# Design review: a nanobody against quinol monooxygenase YgiN

The starting design is a 124-residue nanobody (VHH) for which modeling finds no reliable placement on its target, the quinol monooxygenase YgiN from Actinomycetes. All structures and binding effects here are computed predictions, not measurements.

Target sequence: MFALVVRFNLTDDDAAARFDALVADLLPQIAAHEPGTLTYAVHTVHDAPLSRLFYESYRDRDAHAEHERQPHTAHFLQAKDALLVDARVEFLTPTGSGT

Starting nanobody: QVQLQESGGGLVQPGSSLRLSCAASGFSFRLYAMHWVRQAPGKGPEWVSSIMFDGSEKNYATSVKGRFSISRDNPSKTLYLQMNSLRPEDSAVYYCARGFQFSLEPYEDDFKYRGQGTQVTVSS

In silico complex, binder last:
């Protein structure tokens, strides 16, 4: 399993609204076309209204690379660049799951 | 438009050090993983090293591990490769390449966003 957390920090409220619209377009495409994407969950962050936290898990590294090659992902990644102050990524190793 | 410009190559003796630089423009450099790739005459491209967008993770080909060090300076939009203990088999044209934002491994698609390269020649 290949997993990561990404925190995106957005420039202002308008950028956040545009970012959320991009995510709304992205999520159904992931669900419809990416059997190797096991979890793709997007969150707001308490006391950080300009932040979004993504938890992503994939069957393996090849499944993650396939996600990044999808046209819907390429569009999202390109369109979001102008909306961000910065981003932070952490790669994860599972140690256990209660589900 | 993505632009990458490599520099710092040269002709050196075995055991020498060189520091390669890659100046980036035309994209949000601070958001992309970056790679070094090299190509020797008569061979296909060989991945050398990768670095995450924030510098938090680094990876190296087995052939260069312990001798080469990748780094980046996001404010100046510059990627670096410190090459120590150079060997004749390190002779190649070195390219920097823009990767995906969340993958340390190079994919063939990543090579479309690369510079003109800088020549490194190691000979006795």
């Amino acid at each position: 399993m290949f997993a990561l957390v990404v925190r995106f920090n957005l420039t202002d409220d308008d950028a956040a609204a545009r970012f959320d619209a991009l995510v709304a377009d992205l999520l159904p495409q992931i669900a419809a076309h990416e059997p190797g994407t096991l979890t793709y969950a997007v969150h707001t962050v308490h006391d950080a209204p300009l932040s979004r936290l993504f938890y992503e898990s994939y069957r393996d590294r090849d499944a993650h690379a396939e996600h990044e090659r999808q046209p819907h992902t390429a569009h999202f990644l390109q369109a979001k660049d102008a909306l961000l102050v910065d981003a932070r990524v952490e790669f994860l190793t599972p140690t256990g799951s209660g589900t | 438009q993505v632009q990458l410009q490599e520099s710092g190559g040269g002709l050196v003796q075995p055991g020498s050090s060189l520091r390669l630089s890659c100046a980036a423009s035309g994209f949000s450099f601070r958001l992309y993983a970056m790679h070094w790739v090299r190509q020797a005459p008569g061979k296909g491209p060989e991945w050398v090293s990768s670095i995450m967008f924030d510098g938090s993770e680094k990876n190296y080909a087995t052939s260069v591990k312990g001798r080469f060090s990748i780094s980046r300076d996001n404010p100046s939009k510059t990627l670096y490769l410190q090459m120590n203990s150079l060997r004749p088999e390190d002779s190649a044209v070195y390219y920097c390449a823009r990767g995906f934002q969340f993958s340390l491994e190079p994919y063939e698609d990543d090579f479309k966003y690369r510079g003109q390269g800088t020549q490194v020649t190691v000979s006795s």

Numbering runs sequentially along each chain and follows no antibody scheme. Residues belong to the binder unless marked as the target's. Each variant is compared with the reference, the best design up to that point, and its replacements are dropped unless it becomes the new reference.

## CDR3 and CDR2

The first variant takes Phe102 to Leu and Ser103 to Thr in CDR3, where neither residue has dependable contacts yet. Predicted binding goes down. The variant also lacks a settled placement, so contacts cannot explain the loss.

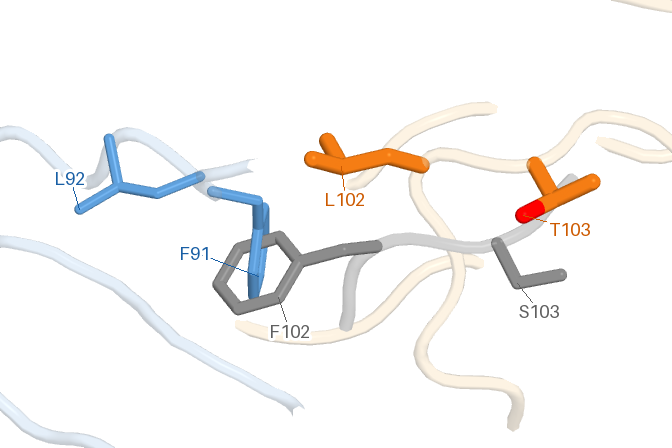
Phe102 to Leu and Ser103 to Thr near target Phe91 and Leu92, with the old binder overlaid on the new pose; old side chains are gray, new ones orange and target residues blue. These views use one predicted model apiece and draw its polar contacts as dashes; some don't hold up in repeat predictions, and the text doesn't count them.

Phe100 to Leu changes another CDR3 residue with no assignable partner. Of the two designs, the better predicted binder is the variant, which becomes the reference. The nanobody now has a defined position, with Leu100 against Ala65 and Glu68 on a target helix. A smaller, branched side chain may fit this surface more easily than a rigid ring.

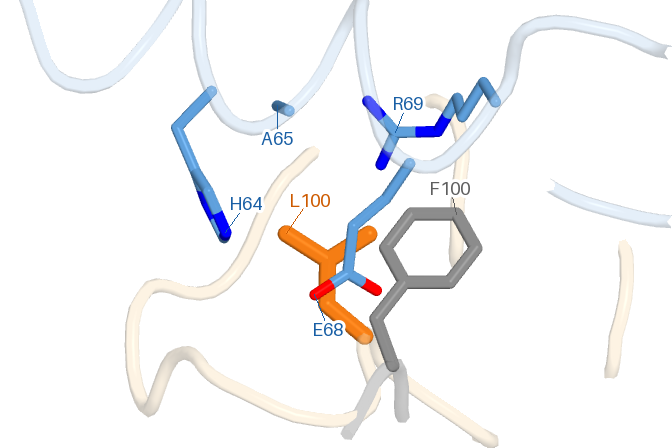
Phe100 to Leu, with target His64, Ala65, Glu68 and Arg69.

Met52 to Leu in CDR2 comes with Ser103 to Thr. Met52 rests on target Phe91, while Ser103 only grazes target His64. Relative to the reference, modeled binding improves, and both replacements carry forward. Leu52 touches Val89 and Phe91 on a target strand, Thr103 sits against target His64, and Glu57 also reaches target Phe91. Both new side chains plausibly add nonpolar contact, but their contributions cannot be separated.

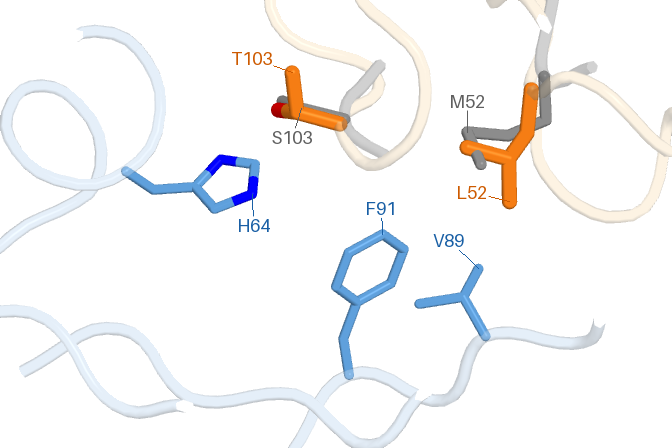
Met52 to Leu and Ser103 to Thr, with target His64, Val89 and Phe91.

## Polar contacts on the target helices

Tyr107 to Arg replaces a CDR3 residue that hydrogen-bonds to the backbone of target Arg61 and lies against target Ala65 and Arg69. The variant shows greatly reduced predicted binding. The hydrogen bond disappears, and Arg107 sits beside target Arg69, where like charges probably repel. Ser28, Leu100 and Phe102 also lose contacts, although Tyr32 gains a hydrogen bond to target Asp81.

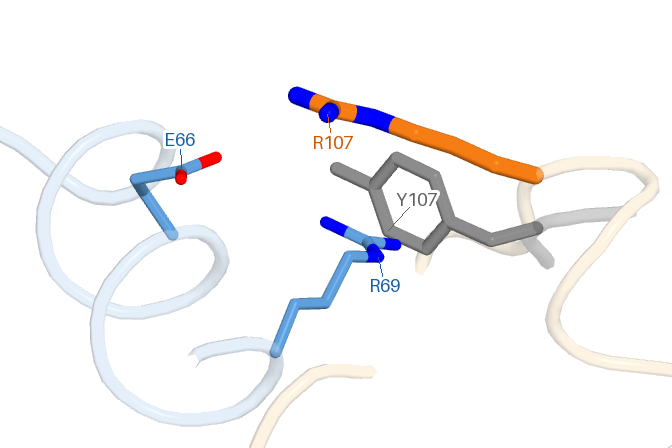
Tyr107 to Arg near target Glu66 and Arg69, with the old binder overlaid on the new pose.

Ser28 to Arg alters a CDR1 residue that touches and hydrogen-bonds to target Asp81. If tested, it is expected to come out far behind the reference. Despite their opposite charges, Arg28 bonds to the backbone of target Asp81 without forming a salt bridge, and Arg30 loses its bond to the backbone of target Leu84. In this setting, the longer side chain seems to disturb CDR1 without compensation.

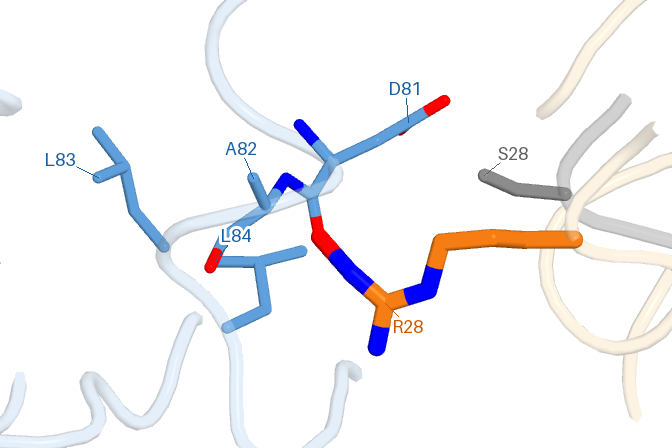
Ser28 to Arg, with target Asp81, Ala82, Leu83 and Leu84.

## The CDR3 segment at target Glu68

Gln101 to Tyr is paired with Phe102 to Leu. Both original residues hydrogen-bond through their backbones to target Glu68. Gln101 also touches target Leu77 and bonds to target Lys80, while Phe102 nestles against target Val6, Phe8 and Lys80. With the pair introduced, computed affinity falls. The backbone bonds survive, but Tyr101 touches target Lys80 without bonding, and Leu102 moves to target Val89. Thr103 trades target His64 for bonds to target Glu68, and Tyr107 loses its bond to target Arg61. Either replacement could be responsible.

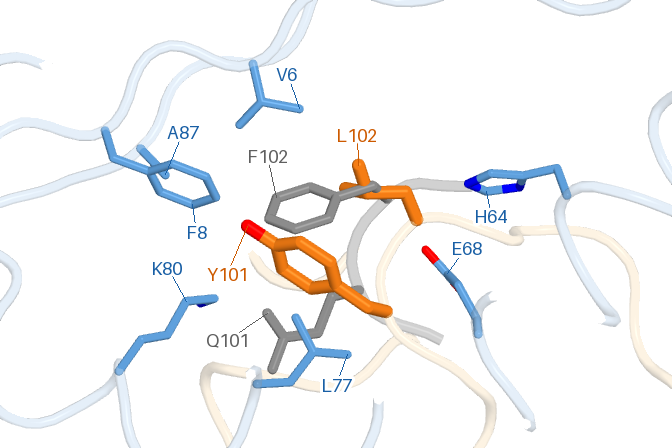
Gln101 to Tyr and Phe102 to Leu, with target Val6, Phe8, Glu68, Leu77 and Lys80.

Phe102 to Leu alone removes the ring that meets target Val6, Phe8 and Lys80. Predicted binding goes down sharply, and the nanobody has no reliable placement. Leucine is also hydrophobic, so the ring's reach and flat shape probably matter here.

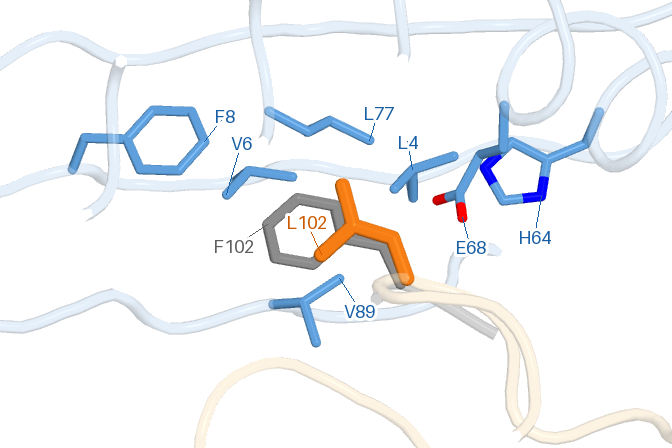
Phe102 to Leu, with target Leu4, Val6, Phe8, Glu68 and Val89.

Gln101 to Tyr alone replaces the side chain that meets target Leu77 and Lys80. Of the two designs, the better predicted binder is the reference, by a wide margin. No trustworthy contacts remain to explain why. Each single replacement fares worse than the two together, so their effects do not simply add.

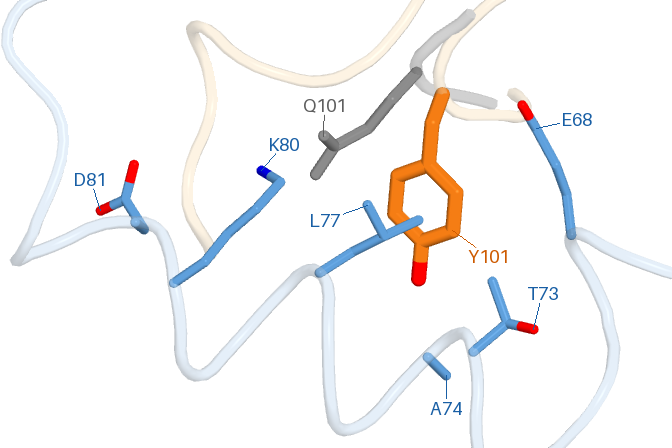
Gln101 to Tyr, with target Glu68, Leu77, Lys80 and Asp81.

Phe102 to Leu next accompanies Glu105 to Asp. Phe102 meets target Val6, Phe8 and Lys80, and Glu105 lies along target Arg61 in a salt bridge. Relative to the reference, modeled binding deteriorates. The shorter Asp105 keeps the bridge but loses the packing, and Leu102 shifts to target Leu4 and Val89. Given the single replacement's result, the missing ring is a likely contributor.

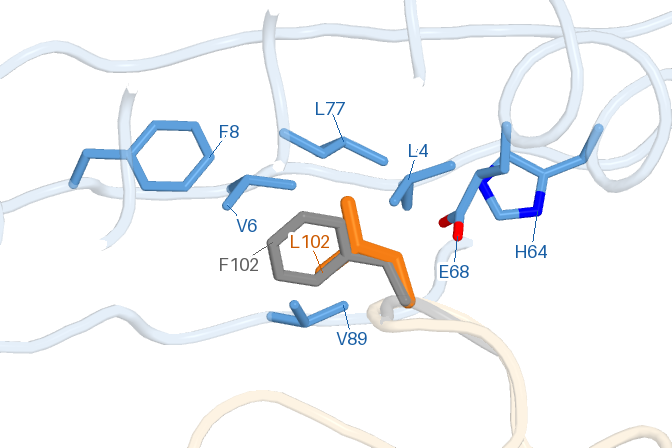
Phe102 to Leu in this double variant, with target Leu4, Val6, Phe8 and Val89.

## The flanks of CDR3, and CDR1

Tyr107 to Trp enlarges the ring that lies on target Ala65 and Arg69 and bonds to the backbone of target Arg61. The variant shows much weaker predicted binding. Trp107 retains only the contact with target Arg69, and Glu105 ends up near the like-charged target Asp62. Aromatic character appears insufficient: tryptophan, like arginine, loses both tyrosine's hydrogen bond and its fit against target Ala65.

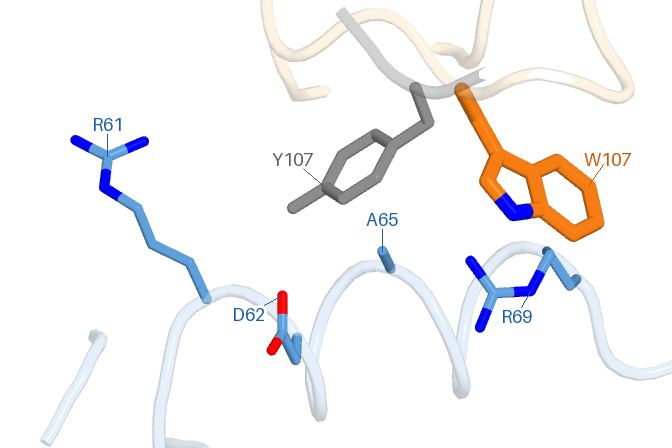
Tyr107 to Trp, with target Arg61, Asp62, Ala65 and Arg69.

Arg30 to Asp reverses the charge of a CDR1 residue that hydrogen-bonds to the backbone of target Leu84 and Val85. In a test, it is expected to trail the reference badly. The model gives no settled placement. Aspartate cannot donate those bonds and may be repelled by target Asp81.

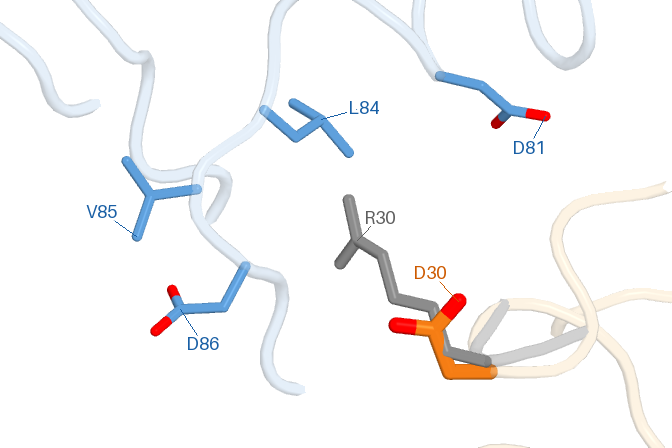
Arg30 to Asp, with target Asp81, Leu84, Val85 and Asp86.

Leu31 to Val comes with Leu100 to Trp. Leu31 touches target Asp81 and Leu84, and Leu100 touches target Ala65, Glu68 and Arg69. With both introduced, computed affinity falls steeply and the placement becomes uncertain. A bulky ring at 100 may fit poorly, as phenylalanine seems to, but the shorter Val31 could also be responsible.

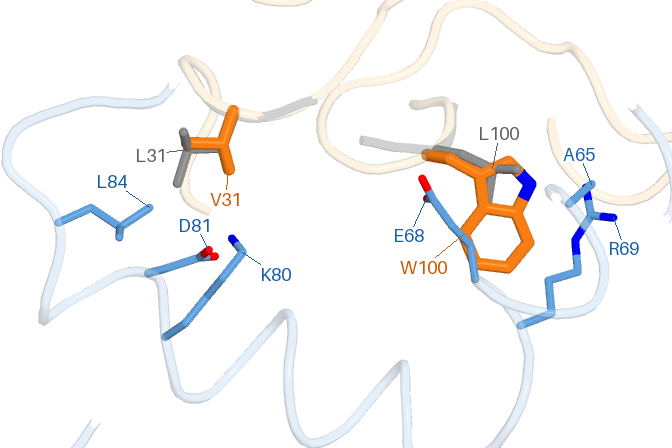
Leu31 to Val and Leu100 to Trp, overlaid on the earlier design's pose, with target Ala65, Glu68, Arg69, Asp81 and Leu84.

Pro106 to Phe changes a CDR3 residue with no persistent target contact. Predicted binding goes up, and this variant becomes the reference. Phe106 makes no lasting contact either, so the contacts do not explain the gain. Removing proline's backbone constraint may let the loop settle better.

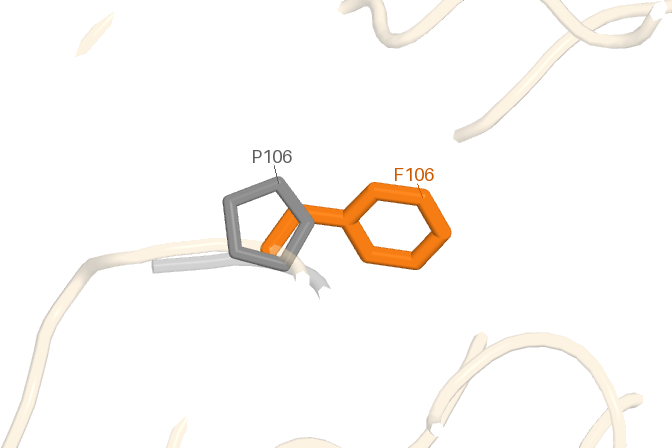
Pro106 to Phe, with no target residue near enough to draw.

## Across the CDR1 and CDR3 surface

Phe102 to Leu is combined with Tyr107 to Arg. Phe102 rests on target Val6, Phe8 and Lys80, while Tyr107 meets target Ala65 and the backbone of target Arg61. Of the two designs, the reference is predicted to bind far better. Leu102 shifts to target Leu4 and Val89, Arg107 approaches target Arg69, and both Arg30 and Leu31 let go of target Leu84. The drawbacks of both replacements appear to persist.

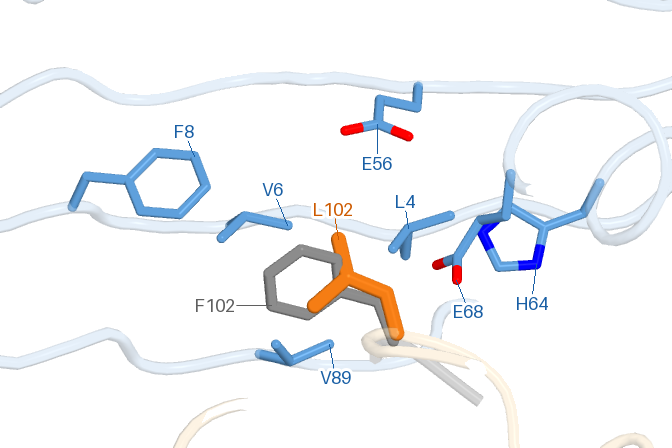
Phe102 to Leu within this pair, with target Leu4, Val6, Phe8 and Val89.

Gln101 to Tyr with Tyr107 to Arg changes the side chains that bond to target Lys80 and the backbone of target Arg61, respectively. Against the reference, modeled binding deteriorates severely. No dependable placement emerges, and the loss cannot be assigned to either replacement.

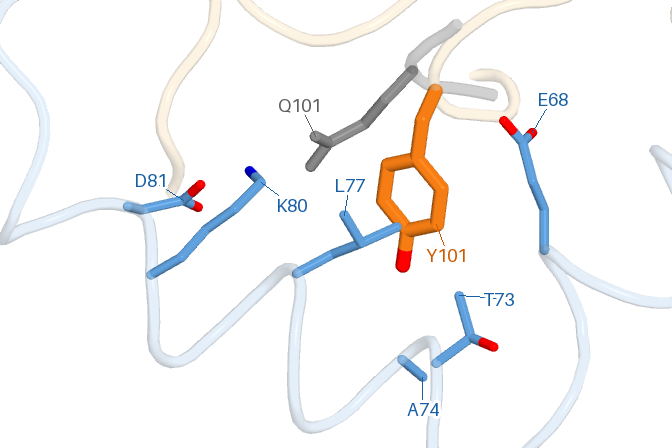
Gln101 to Tyr within this pair, with target Glu68, Leu77, Lys80 and Asp81.

Ser28 to Arg with Tyr107 to Arg changes hydrogen-bond partners of target Asp81 and Arg61. The variant shows greatly reduced binding in the prediction. Arg28 merely touches target Asp81, while Arg30 and Leu31 lose contacts. Arg107 gains a salt bridge to target Asp62 but remains near target Arg69, and Glu105 also approaches that aspartate. The new bridge apparently cannot offset the repulsions and lost contacts.

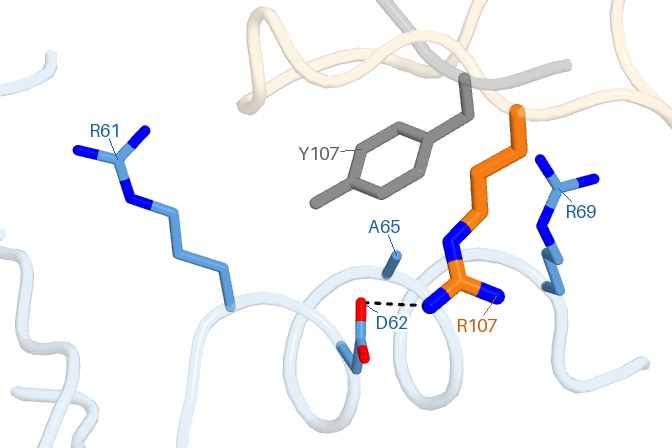
Tyr107 to Arg within this pair, with target Arg61, Asp62, Ala65 and Arg69.

Ser28 to Arg is paired with Gln101 to Tyr. Ser28 bonds to target Asp81, and the Gln101 side chain meets target Leu77 and Lys80. If tested, the pair is expected to come out ahead of the reference, and both replacements are kept. Arg28 and Arg30 now form salt bridges with target Asp81, as Arg30 gives up its bonds to the target backbone. Tyr101 lies against target Glu68 and Leu77 and hydrogen-bonds to target Gln78, which Leu31 and Tyr32 also engage. Each replacement alone is strongly unfavorable, so together they may support a rearrangement of CDR1. Those single variants lack Phe106, however, which may also contribute.

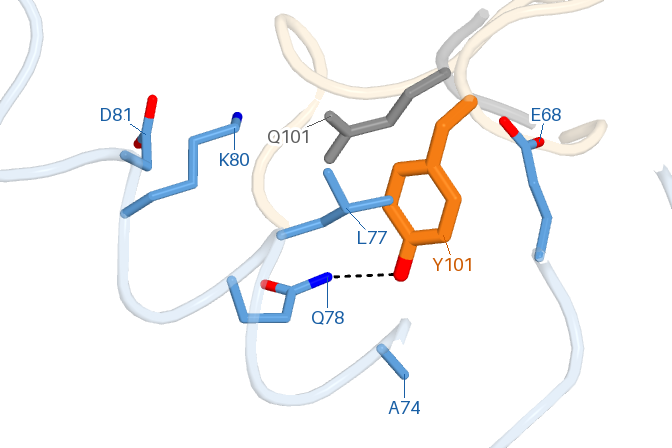
Gln101 to Tyr within this pair, with target Glu68, Leu77, Gln78 and Asp81.

## The whole interface

This last variant is the best overall, with a confidently modeled interface and far better predicted binding than the start. It carries Ser28 to Arg, Met52 to Leu, Phe100 to Leu, Gln101 to Tyr, Ser103 to Thr and Pro106 to Phe.

Final nanobody: QVQLQESGGGLVQPGSSLRLSCAASGFRFRLYAMHWVRQAPGKGPEWVSSILFDGSEKNYATSVKGRFSISRDNPSKTLYLQMNSLRPEDSAVYYCARGLYFTLEFYEDDFKYRGQGTQVTVSS

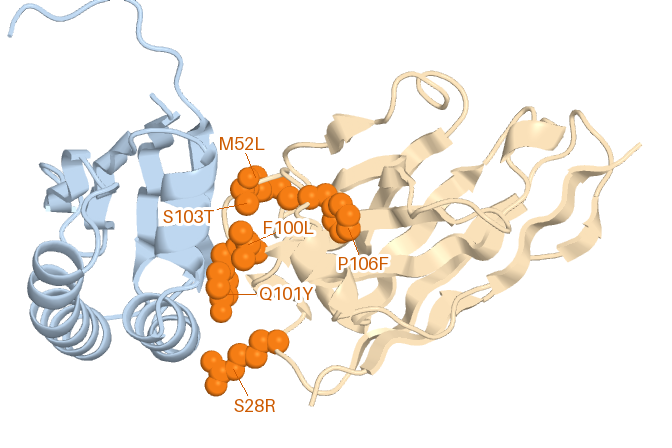
The final complex, with the target pale blue, the binder pale orange and side chains that differ from the start as orange spheres.

The predictions favor an interface centered on CDR3. They call for a medium aliphatic residue at 100, backbone bonds from 101 and 102 to target Glu68, and phenylalanine at 102 reaching target Val6, Phe8, Leu77 and Val89. Tyrosine is preferred at 107, where it bonds to the backbone of target Arg61, and phenylalanine is favored over proline at 106. In support, Thr103 meets target His64, while Leu52 and Phe53 cover target Ala87, Val89 and Phe91. Asp110, which is never varied, pairs with target Arg69.

In CDR1, the predictions favor positive charge facing target Asp81, with Arg30 retained and Arg28 introduced only alongside Tyr101. They disfavor an acid at 30, leucine at 102, arginine or tryptophan at 107, and probably large rings at 100.